The target is the protein component of ribonuclease P from Chloroflexota, or possibly one domain of it.

Target sequence: MISPVAVASLVRLRHRKAIERVLREGRSWSTPLLKLIAAPNDLGVTRVAVIAGRRALGKAVRRNRAKRLLREAARLHLHEIRPGWDLVLIARPDLPERKRQDAEAALCEALRRLGLLVASREGPGESFPKETE

The binder is an 83-residue miniprotein, with this starting sequence: EEEEEEESEEEYLPRLLKVLAENFEYFFAGILSKEEIAAILEKAKQMSPEERLEYFKNIFEKYGFDFEDFIDFVEDILDEEEE

Modelled complex:
């Protein structure tokens, strides 16, 4: 699937041993829709694996939808995520019933709670006091 | 060709447990010795599939892991391997 923006491609975390390391060593945050587990890597790029279990989600159609929602949420927010992290996203049972925007909000909450969001950058036309004390 | 479940739980659980066992040393790398893992897996062979699942769950939780995370991962492996 090609993003209309075509800015950055999601780098997938593919190797089983790398995913196992994240499960073993990572810090996690759960939301009602997903669980994010994260461990630092030494690669300078952030990689993402998505997991959708049979016992949690049942039918393959629901598992496939859950994976699509997680990958899309990660892709759309990739530029907001600190580089150098291996991320594992695990779908929770209600995820396939929710909208893309709900998955995005859950991902961003988990990223924020784990300290994985990059600092906001001022865009054109935005103005914030810089020395607020 | 439907995306429905094709495998009964009775057929699926032994496959799940096999893959879980095959990855045990990686899940517990640096935590359990190979000797300790071998003893766990040997004891598990004497259990029914349902008892084995509960046995493994208790071990994962003893070390602070959420067993569901690892089950979800193993099930995802099984989905990929069937293709």
């Amino acid at each position: 699937m090609i993003s209309p923006v075509a800015v950055a491609s999601l780098v997938r975390l593919r190797h089983r041993k790398a995913i196992e390391r994240v499960l073993r060593e990572g810090r996690s945050w759960s939301t009602p829709l997903l669980k994010l587990i994260a461990a630092p890597n030494d690669l300078g790029v952030t990689r993402v694996a998505v997991i959708a279990g049979r016992r949690a989600l049942g039918k393959a159609v629901r598992r496939n939808r859950a994976k699509r929602l997680l990958r899309e949420a990660a892709r759309l927010h990739l530029h907001e995520i600190r580089p150098g992290w291996d991320l594992v996203l695990i779908a929770r049972p209600d995820l396939p019933e929710r909208k893309r925007q709900d998955a995005e909000a859950a991902l961003c909450e988990a990223l924020r709670r784990l300290g994985l969001l990059v600092a906001s950058r001022e865009g054109p036309g935005e103005s914030f006091p810089k020395e607020t004390e | 060709e439907e995306e429905e479940e094709e495998e009964s739980e009775e057929e699926y659980l032994p496959r799940l447990l096999k893959v879980l066992a095959e990855n045990f040393e990686y899940f517990f790398a640096g935590i359990l010795s190979k000797e300790e893992i071998a003893a766990i897996l040997e004891k598990a062979k004497q259990m029914s599939p349902e008892e084995r699942l509960e046995y493994f769950k208790n071990i994962f939780e003893k070390y602070g892991f959420d067993f569901e995370d690892f089950i979800d991962f193993v099930e995802d492996i099984l989905d990929e391997e069937e293709e």

The target's site combines a helix running through Arg16, Glu20, Leu23 and Arg24, strands carrying Lys35, Ile51 and Ile90, and a basic stretch from Arg54 to Lys67. All structures and outcomes here come from prediction, and none from experiment. Every edit is to the binder, and each design is compared with the parent sequence, the best so far.

Q: What happens with Glu3 to Tyr and Ile31 to Lys, both in loops?

A: The pair is predicted to be harmless. Glu3 only grazes target Lys59, Ile31 rests against target Arg24, and neither replacement holds a contact. Both contacts seem dispensable, and the parent sequence stays.

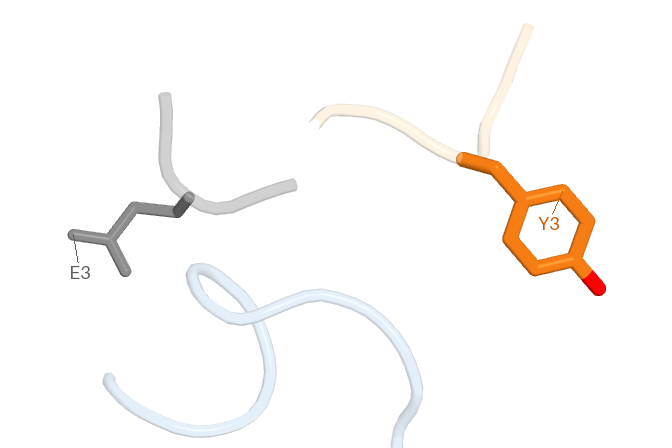
Glu3 to Tyr, with the old binder overlaid on the new pose, the old side chain gray, the new one orange, and no target residue (blue in other close-ups) near enough to draw. Here and below, any dashes link polar atoms that lie close in one sampled model; some don't hold up in repeat predictions, and the text doesn't count them.

Q: What about Leu53 to Ile in helix 3 and Asp76 to Asn in helix 4?

A: This design is predicted to bind better. Asp76 forms a salt bridge with target Lys67. Asn76 hydrogen-bonds to that lysine and to the backbone of target Val50 and Ala52, still packing against target Ile51. An amide can donate hydrogen bonds as well as accept them, which may suit exposed backbone. Ile53 only brushes target Arg55, but the edits are not tested apart. Both enter the parent sequence.

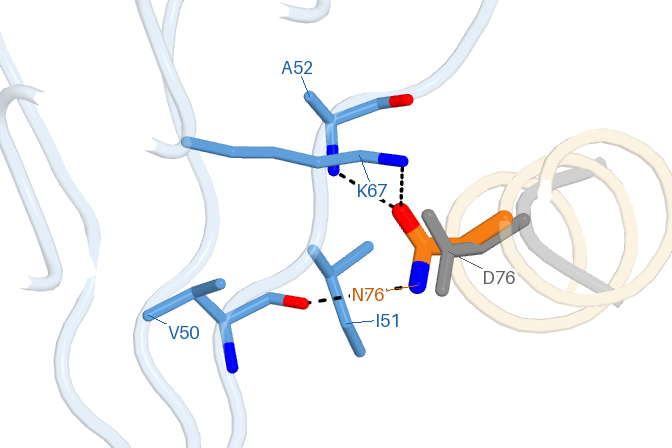
Asp76 to Asn beside target Val50, Ile51, Ala52 and Lys67.

Q: How does the binder take Tyr12 to Gln, Phe27 to Asn and Asp69 to Tyr?

A: Binding is predicted to be far worse. In the parent sequence, Tyr12 lies against target Arg54, Phe27 against target Glu20, Leu23 and Arg24, and Asp69 pairs with target Lys35. Losing two rings from helix 1 may matter, but the new complex is too uncertain to interpret.

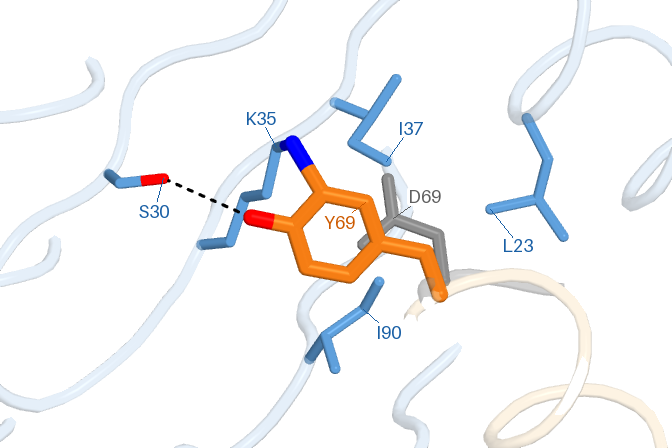
Asp69 to Tyr among target Leu23, Ser30, Lys35, Ile37 and Ile90.

Q: What comes of Asn23 to Thr and Phe73 to Tyr?

A: The prediction shows little change. On helix 4, Phe73 nestles among target Arg16, Ile19, Glu20, Leu23 and Ile51. Tyrosine keeps most of that packing and hydrogen-bonds to target Arg16 and Glu20, while Thr23 also bonds to that arginine. The extra bonds bring no clear gain, and the parent sequence stays.

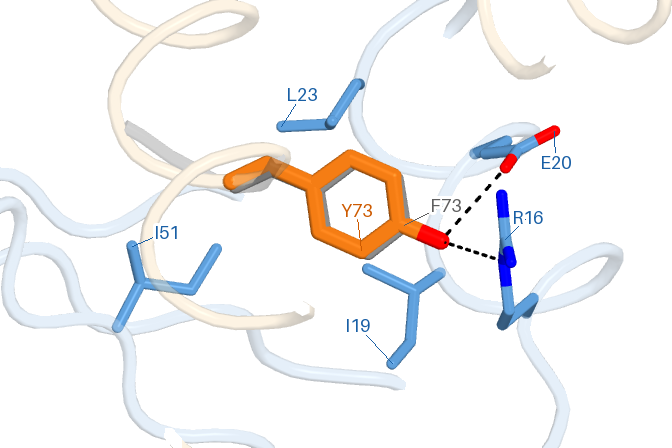
Phe73 to Tyr with target Arg16, Ile19, Glu20, Leu23 and Ile51.

Q: And Asp69 to Val with Asp72 to Ala, both on helix 4?

A: These edits are predicted to be harmless. Val69 trades the salt bridge to target Lys35 for wider packing that reaches target Leu23 and Ile37. Ala72 only skims target Gly53 and Ile90, where the aspartate packs. Neither acid appears essential, but neither edit is kept.

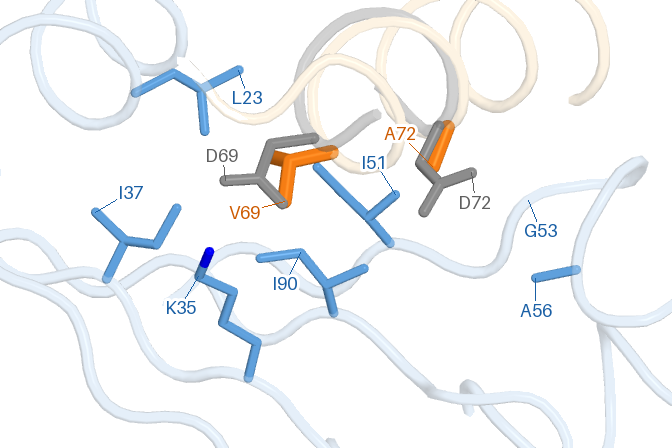
Asp69 to Val and Asp72 to Ala near target Lys35, Ile37, Gly53 and Ile90.

Q: What follows from Ser8 to Asp, Phe27 to Leu and Ile77 to Trp?

A: The combination is predicted to be very harmful. Leu27 retains target Arg24 but loses target Glu20 and Leu23, so it may be too small to span this helix. Asp8 makes no lasting contact, and Trp77 meets target Arg16 as isoleucine does. Either could still contribute to the drop.

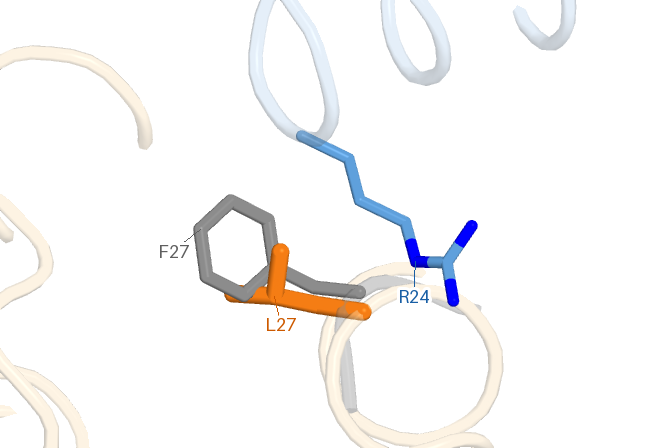
Phe27 to Leu beside target Arg24, with the old binder overlaid on the new pose.

Q: How do Glu9 to Leu, Asn23 to Asp and Tyr26 to Phe fare on helix 1?

A: Predicted binding is about the same. Leu9 gives up a salt bridge to target Arg54, and Phe26 loosens the contact with target Lys17. Asp23 pairs with target Arg16 but sits near the like charge of target Glu20, effects that may cancel. The parent sequence stays.

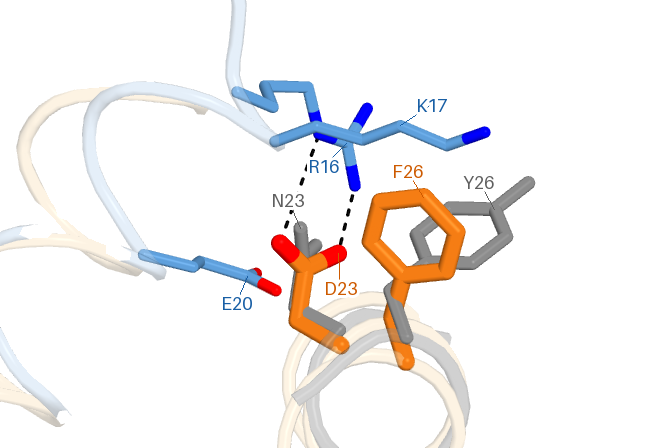
Tyr26 to Phe and Asn23 to Asp with target Arg16, Lys17 and Glu20.

Q: What do Glu7 to Gln, Ile53 to Tyr and Phe70 to Pro do?

A: The design is predicted to bind much worse. Contacts at the edited positions hardly explain it: Gln7 keeps its backbone bond to target Arg54, and the other two touch the target only lightly before and after. Proline lacks a backbone NH and may distort helix 4, which would fit binder Phe27 losing its hold on target Arg24.

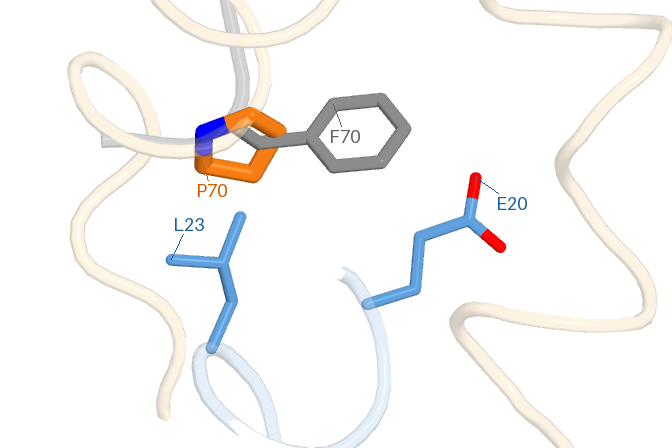
Phe70 to Pro near target Glu20 and Leu23.

Q: What is the effect of the loop edits Glu6 to Ser and Ile31 to Met?

A: They are predicted to be harmless. Ser6 drops a hydrogen bond to the backbone of target Ala60, while Met31 replaces isoleucine against target Arg24. These positions appear tolerant, and the parent sequence is unchanged.

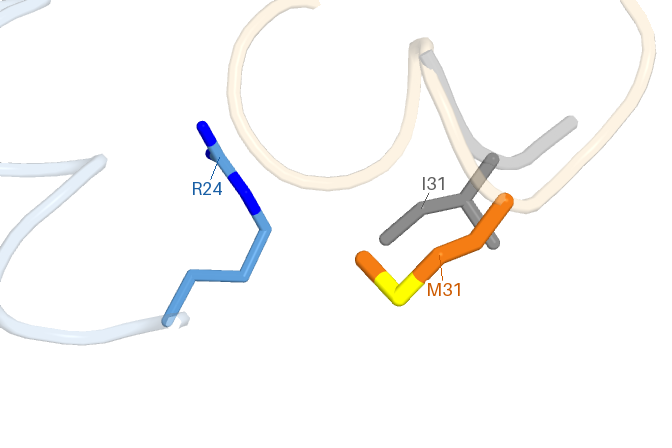
Ile31 to Met beside target Arg24.

Q: What about Phe27 to Tyr with Glu75 to Gly?

A: Much weaker binding is predicted. Tyr27 hydrogen-bonds to target Glu20 but leaves target Leu23 and Arg24. Glu75, on helix 4, lies along target Gly53, Arg54 and Arg55 and bonds to the backbone of both arginines, all of which glycine forfeits. Either loss could be responsible.

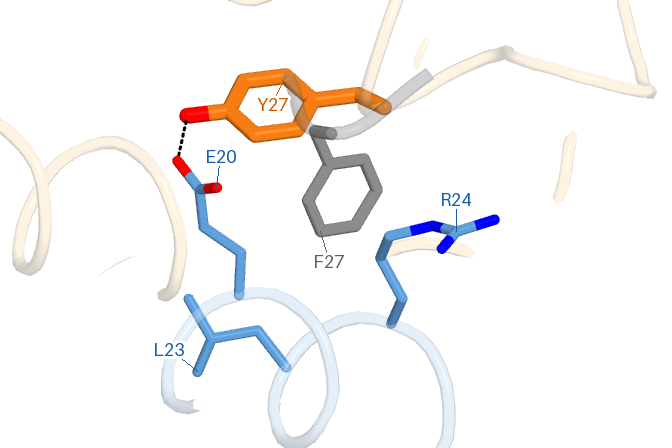
Phe27 to Tyr with target Glu20, Leu23 and Arg24.

Q: How do Glu9 to Gln, Glu68 to Pro and Glu75 to Ile turn out?

A: Together they are predicted to be harmful. Ile75 preserves the packing, but its hydrocarbon side chain cannot bond to the backbone of target Arg54 and Arg55. Pro68 brushes target Arg55 and may also disturb helix 4. Gln9 loses the salt bridge to target Arg54, a loss tolerated earlier with leucine.

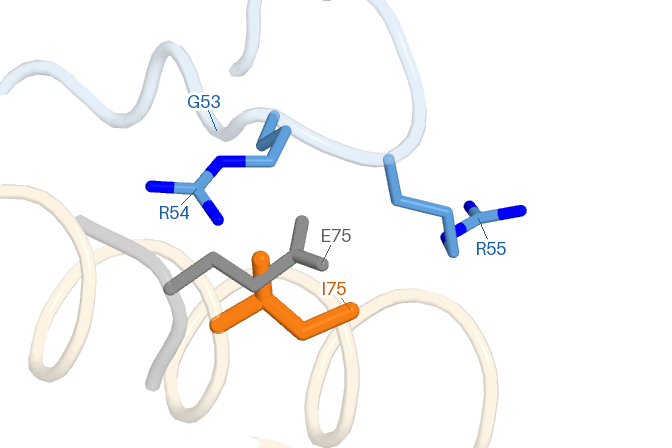
Glu75 to Ile against target Gly53, Arg54 and Arg55.

Q: What results from Glu9 to Tyr and Phe27 to Asp?

A: This pair is predicted to bind far worse. Asp27 gains a salt bridge to target Arg24, but gives up the ring's packing and brings negative charge near target Glu20. Tyr9 loses the bridge to target Arg54. Since position 9 tolerates leucine, position 27 is the likelier cause.

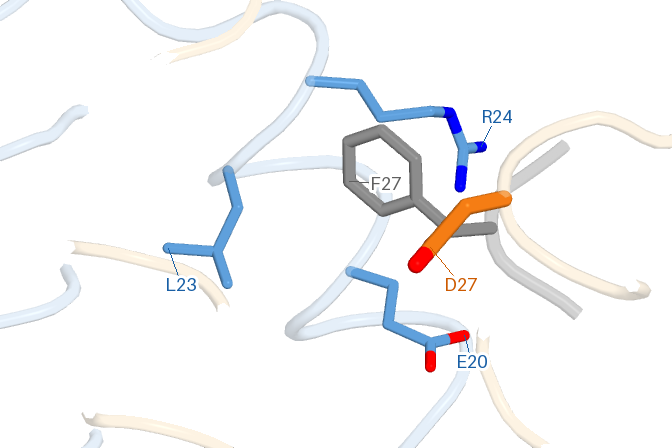
Phe27 to Asp with target Glu20, Leu23 and Arg24.

Q: And Tyr12 to Lys with Ile77 to Gln?

A: The edits are predicted to be strongly harmful. Lys12 loses the ring's contact with target Arg54 and adds positive charge facing a basic target. Gln77 only grazes target Arg16, where isoleucine packs. Both remove nonpolar surface from an arginine, and their effects cannot be separated.

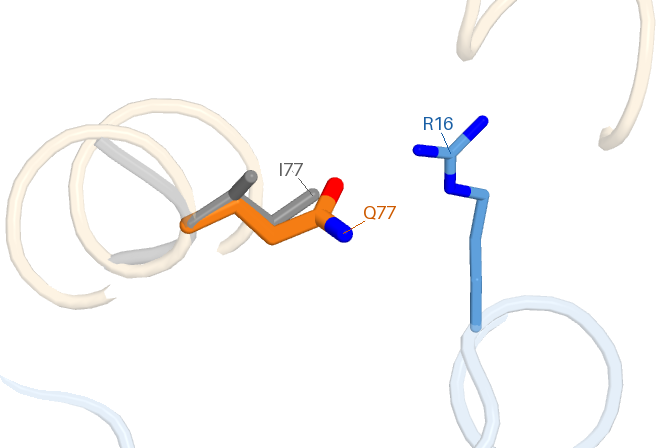
Ile77 to Gln beside target Arg16.

Q: What happens with Asp69 to Ala and Asp72 to Ala?

A: Predicted binding hardly moves. The salt bridge to target Lys35 goes, and both alanines make only light contacts, including with target Ile90. This again suggests that neither aspartate carries the interface. The parent sequence stays.

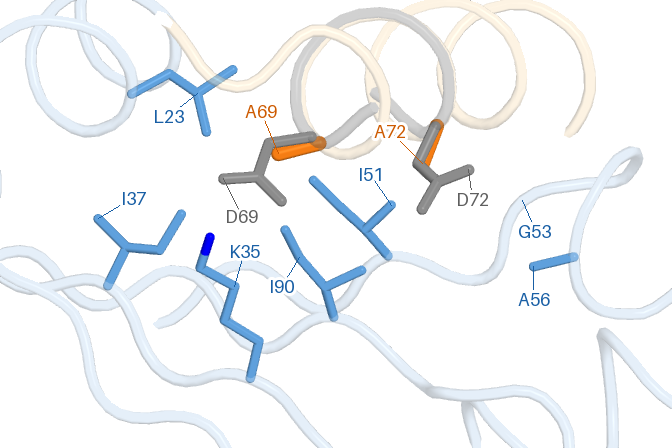
Asp69 to Ala and Asp72 to Ala near target Lys35, Ile37, Gly53 and Ile90.

Q: What comes of Phe65 to Pro, in a loop, and Glu75 to Ser?

A: The design is predicted to bind far worse. Pro65 loses the ring's packing on target Arg24. Ser75 still bonds to the backbone of target Arg54 but no longer reaches target Arg55. Serine may be too short here, though the proline could matter as much.

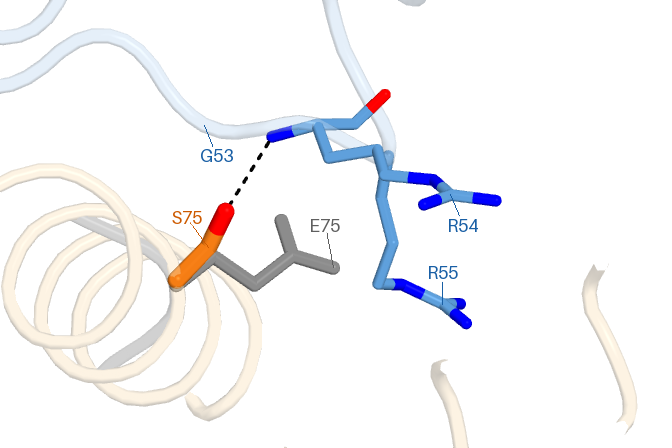
Glu75 to Ser with target Gly53, Arg54 and Arg55.

Q: How do Val19 to Gln, Tyr26 to Ser and Ile71 to Phe fare?

A: The set is predicted to be helpful. On helix 1, Ser26 exchanges packing on target Lys17 for a hydrogen bond to target Glu20, and Gln19 just reaches target Arg16. On helix 4, Phe71 replaces isoleucine against target Arg55, where a flat ring may suit the arginine. Binder Asn23 also gains a bond to target Glu20, and binder Glu68 a salt bridge to target Arg55. No single edit can be credited, and all three join the parent sequence.

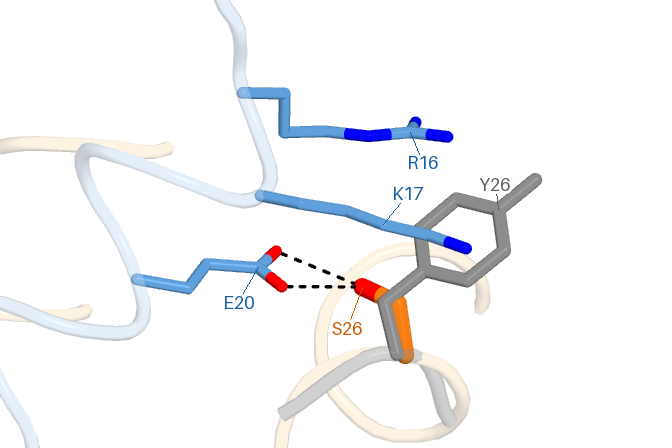
Tyr26 to Ser near target Arg16, Lys17 and Glu20.

Q: What about Glu2 to Leu, Asp72 to Glu and Phe73 to Asp?

A: A large loss of binding is predicted. The complex is too uncertain for new contacts to be read. Glu2 has no steady partner, and position 72 tolerates alanine, so suspicion falls on Asp73, which replaces a ring with a charge beside target Ile19, Leu23 and Ile51.

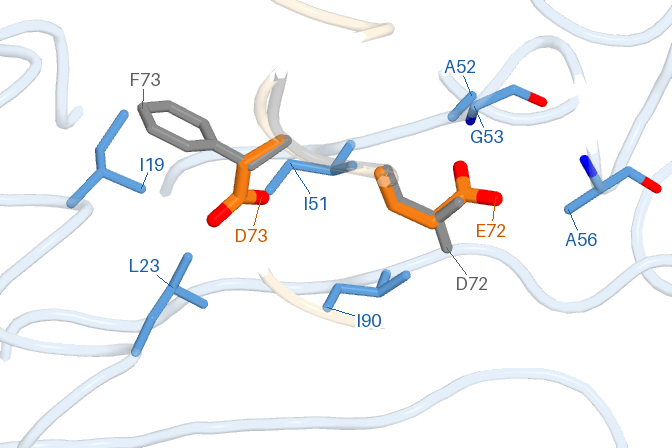
Phe73 to Asp and Asp72 to Glu, overlaid on the parent sequence's pose, near target Ile19, Leu23, Ile51 and Ile90.

Q: What follows from Tyr12 to Phe, Asn23 to Asp and Glu83 to Gln?

A: These are predicted to be harmless. Phe12 still lies against target Arg54, suggesting the hydroxyl is unnecessary. Asp23 swaps its hydrogen bond to target Glu20 for a salt bridge to target Arg16, while facing that glutamate's like charge. Position 83 stays clear of the target. None is kept.

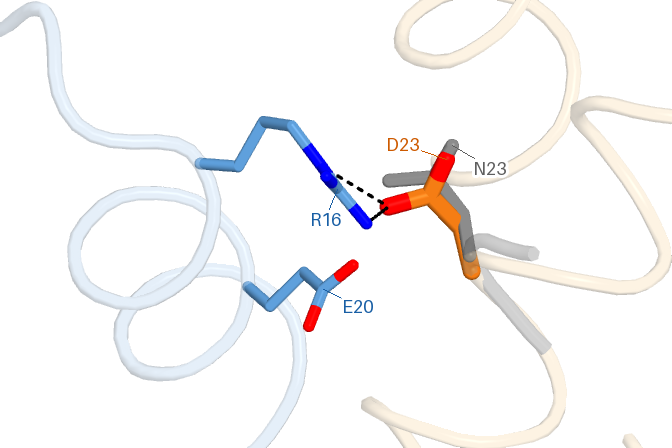
Asn23 to Asp with target Arg16 and Glu20.

The best design carries Val19 to Gln, Tyr26 to Ser, Leu53 to Ile, Ile71 to Phe and Asp76 to Asn. It is predicted to bind far better than the start, with a confidently modelled interface.

Final sequence: EEEEEEESEEEYLPRLLKQLAENFESFFAGILSKEEIAAILEKAKQMSPEERIEYFKNIFEKYGFDFEDFFDFVENILDEEEE

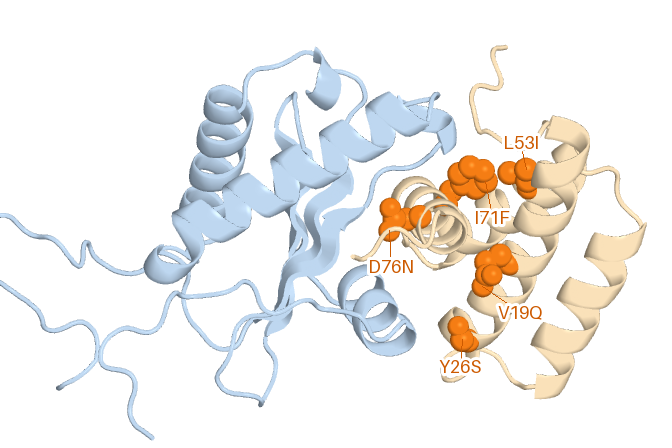
The whole final complex, with the target pale blue, the binder pale orange and side chains that differ from the start as orange spheres.

The predictions favor a binder that pairs aromatic packing with hydrogen bonds to the target's backbone, although every edit here is judged alongside others. They favor Phe27 across target Glu20, Leu23 and Arg24, Phe or Tyr at 73 among target Ile19, Leu23 and Ile51, and Phe or Tyr at 12 against target Arg54. Glu75 supplies bonds to the backbone of target Arg54 and Arg55, and Asn76 to that of target Val50 and Ala52. Ile77 against target Arg16 is worth retaining, as are Ser26 and Phe71 with their accompanying edits.

Although the target is rich in positive charge, the binder's acids at 6, 9, 69 and 72 appear replaceable. The predictions argue against replacing Phe27 or Glu75, putting a charge at 73, losing the ring at 12, or placing proline in or just before helix 4.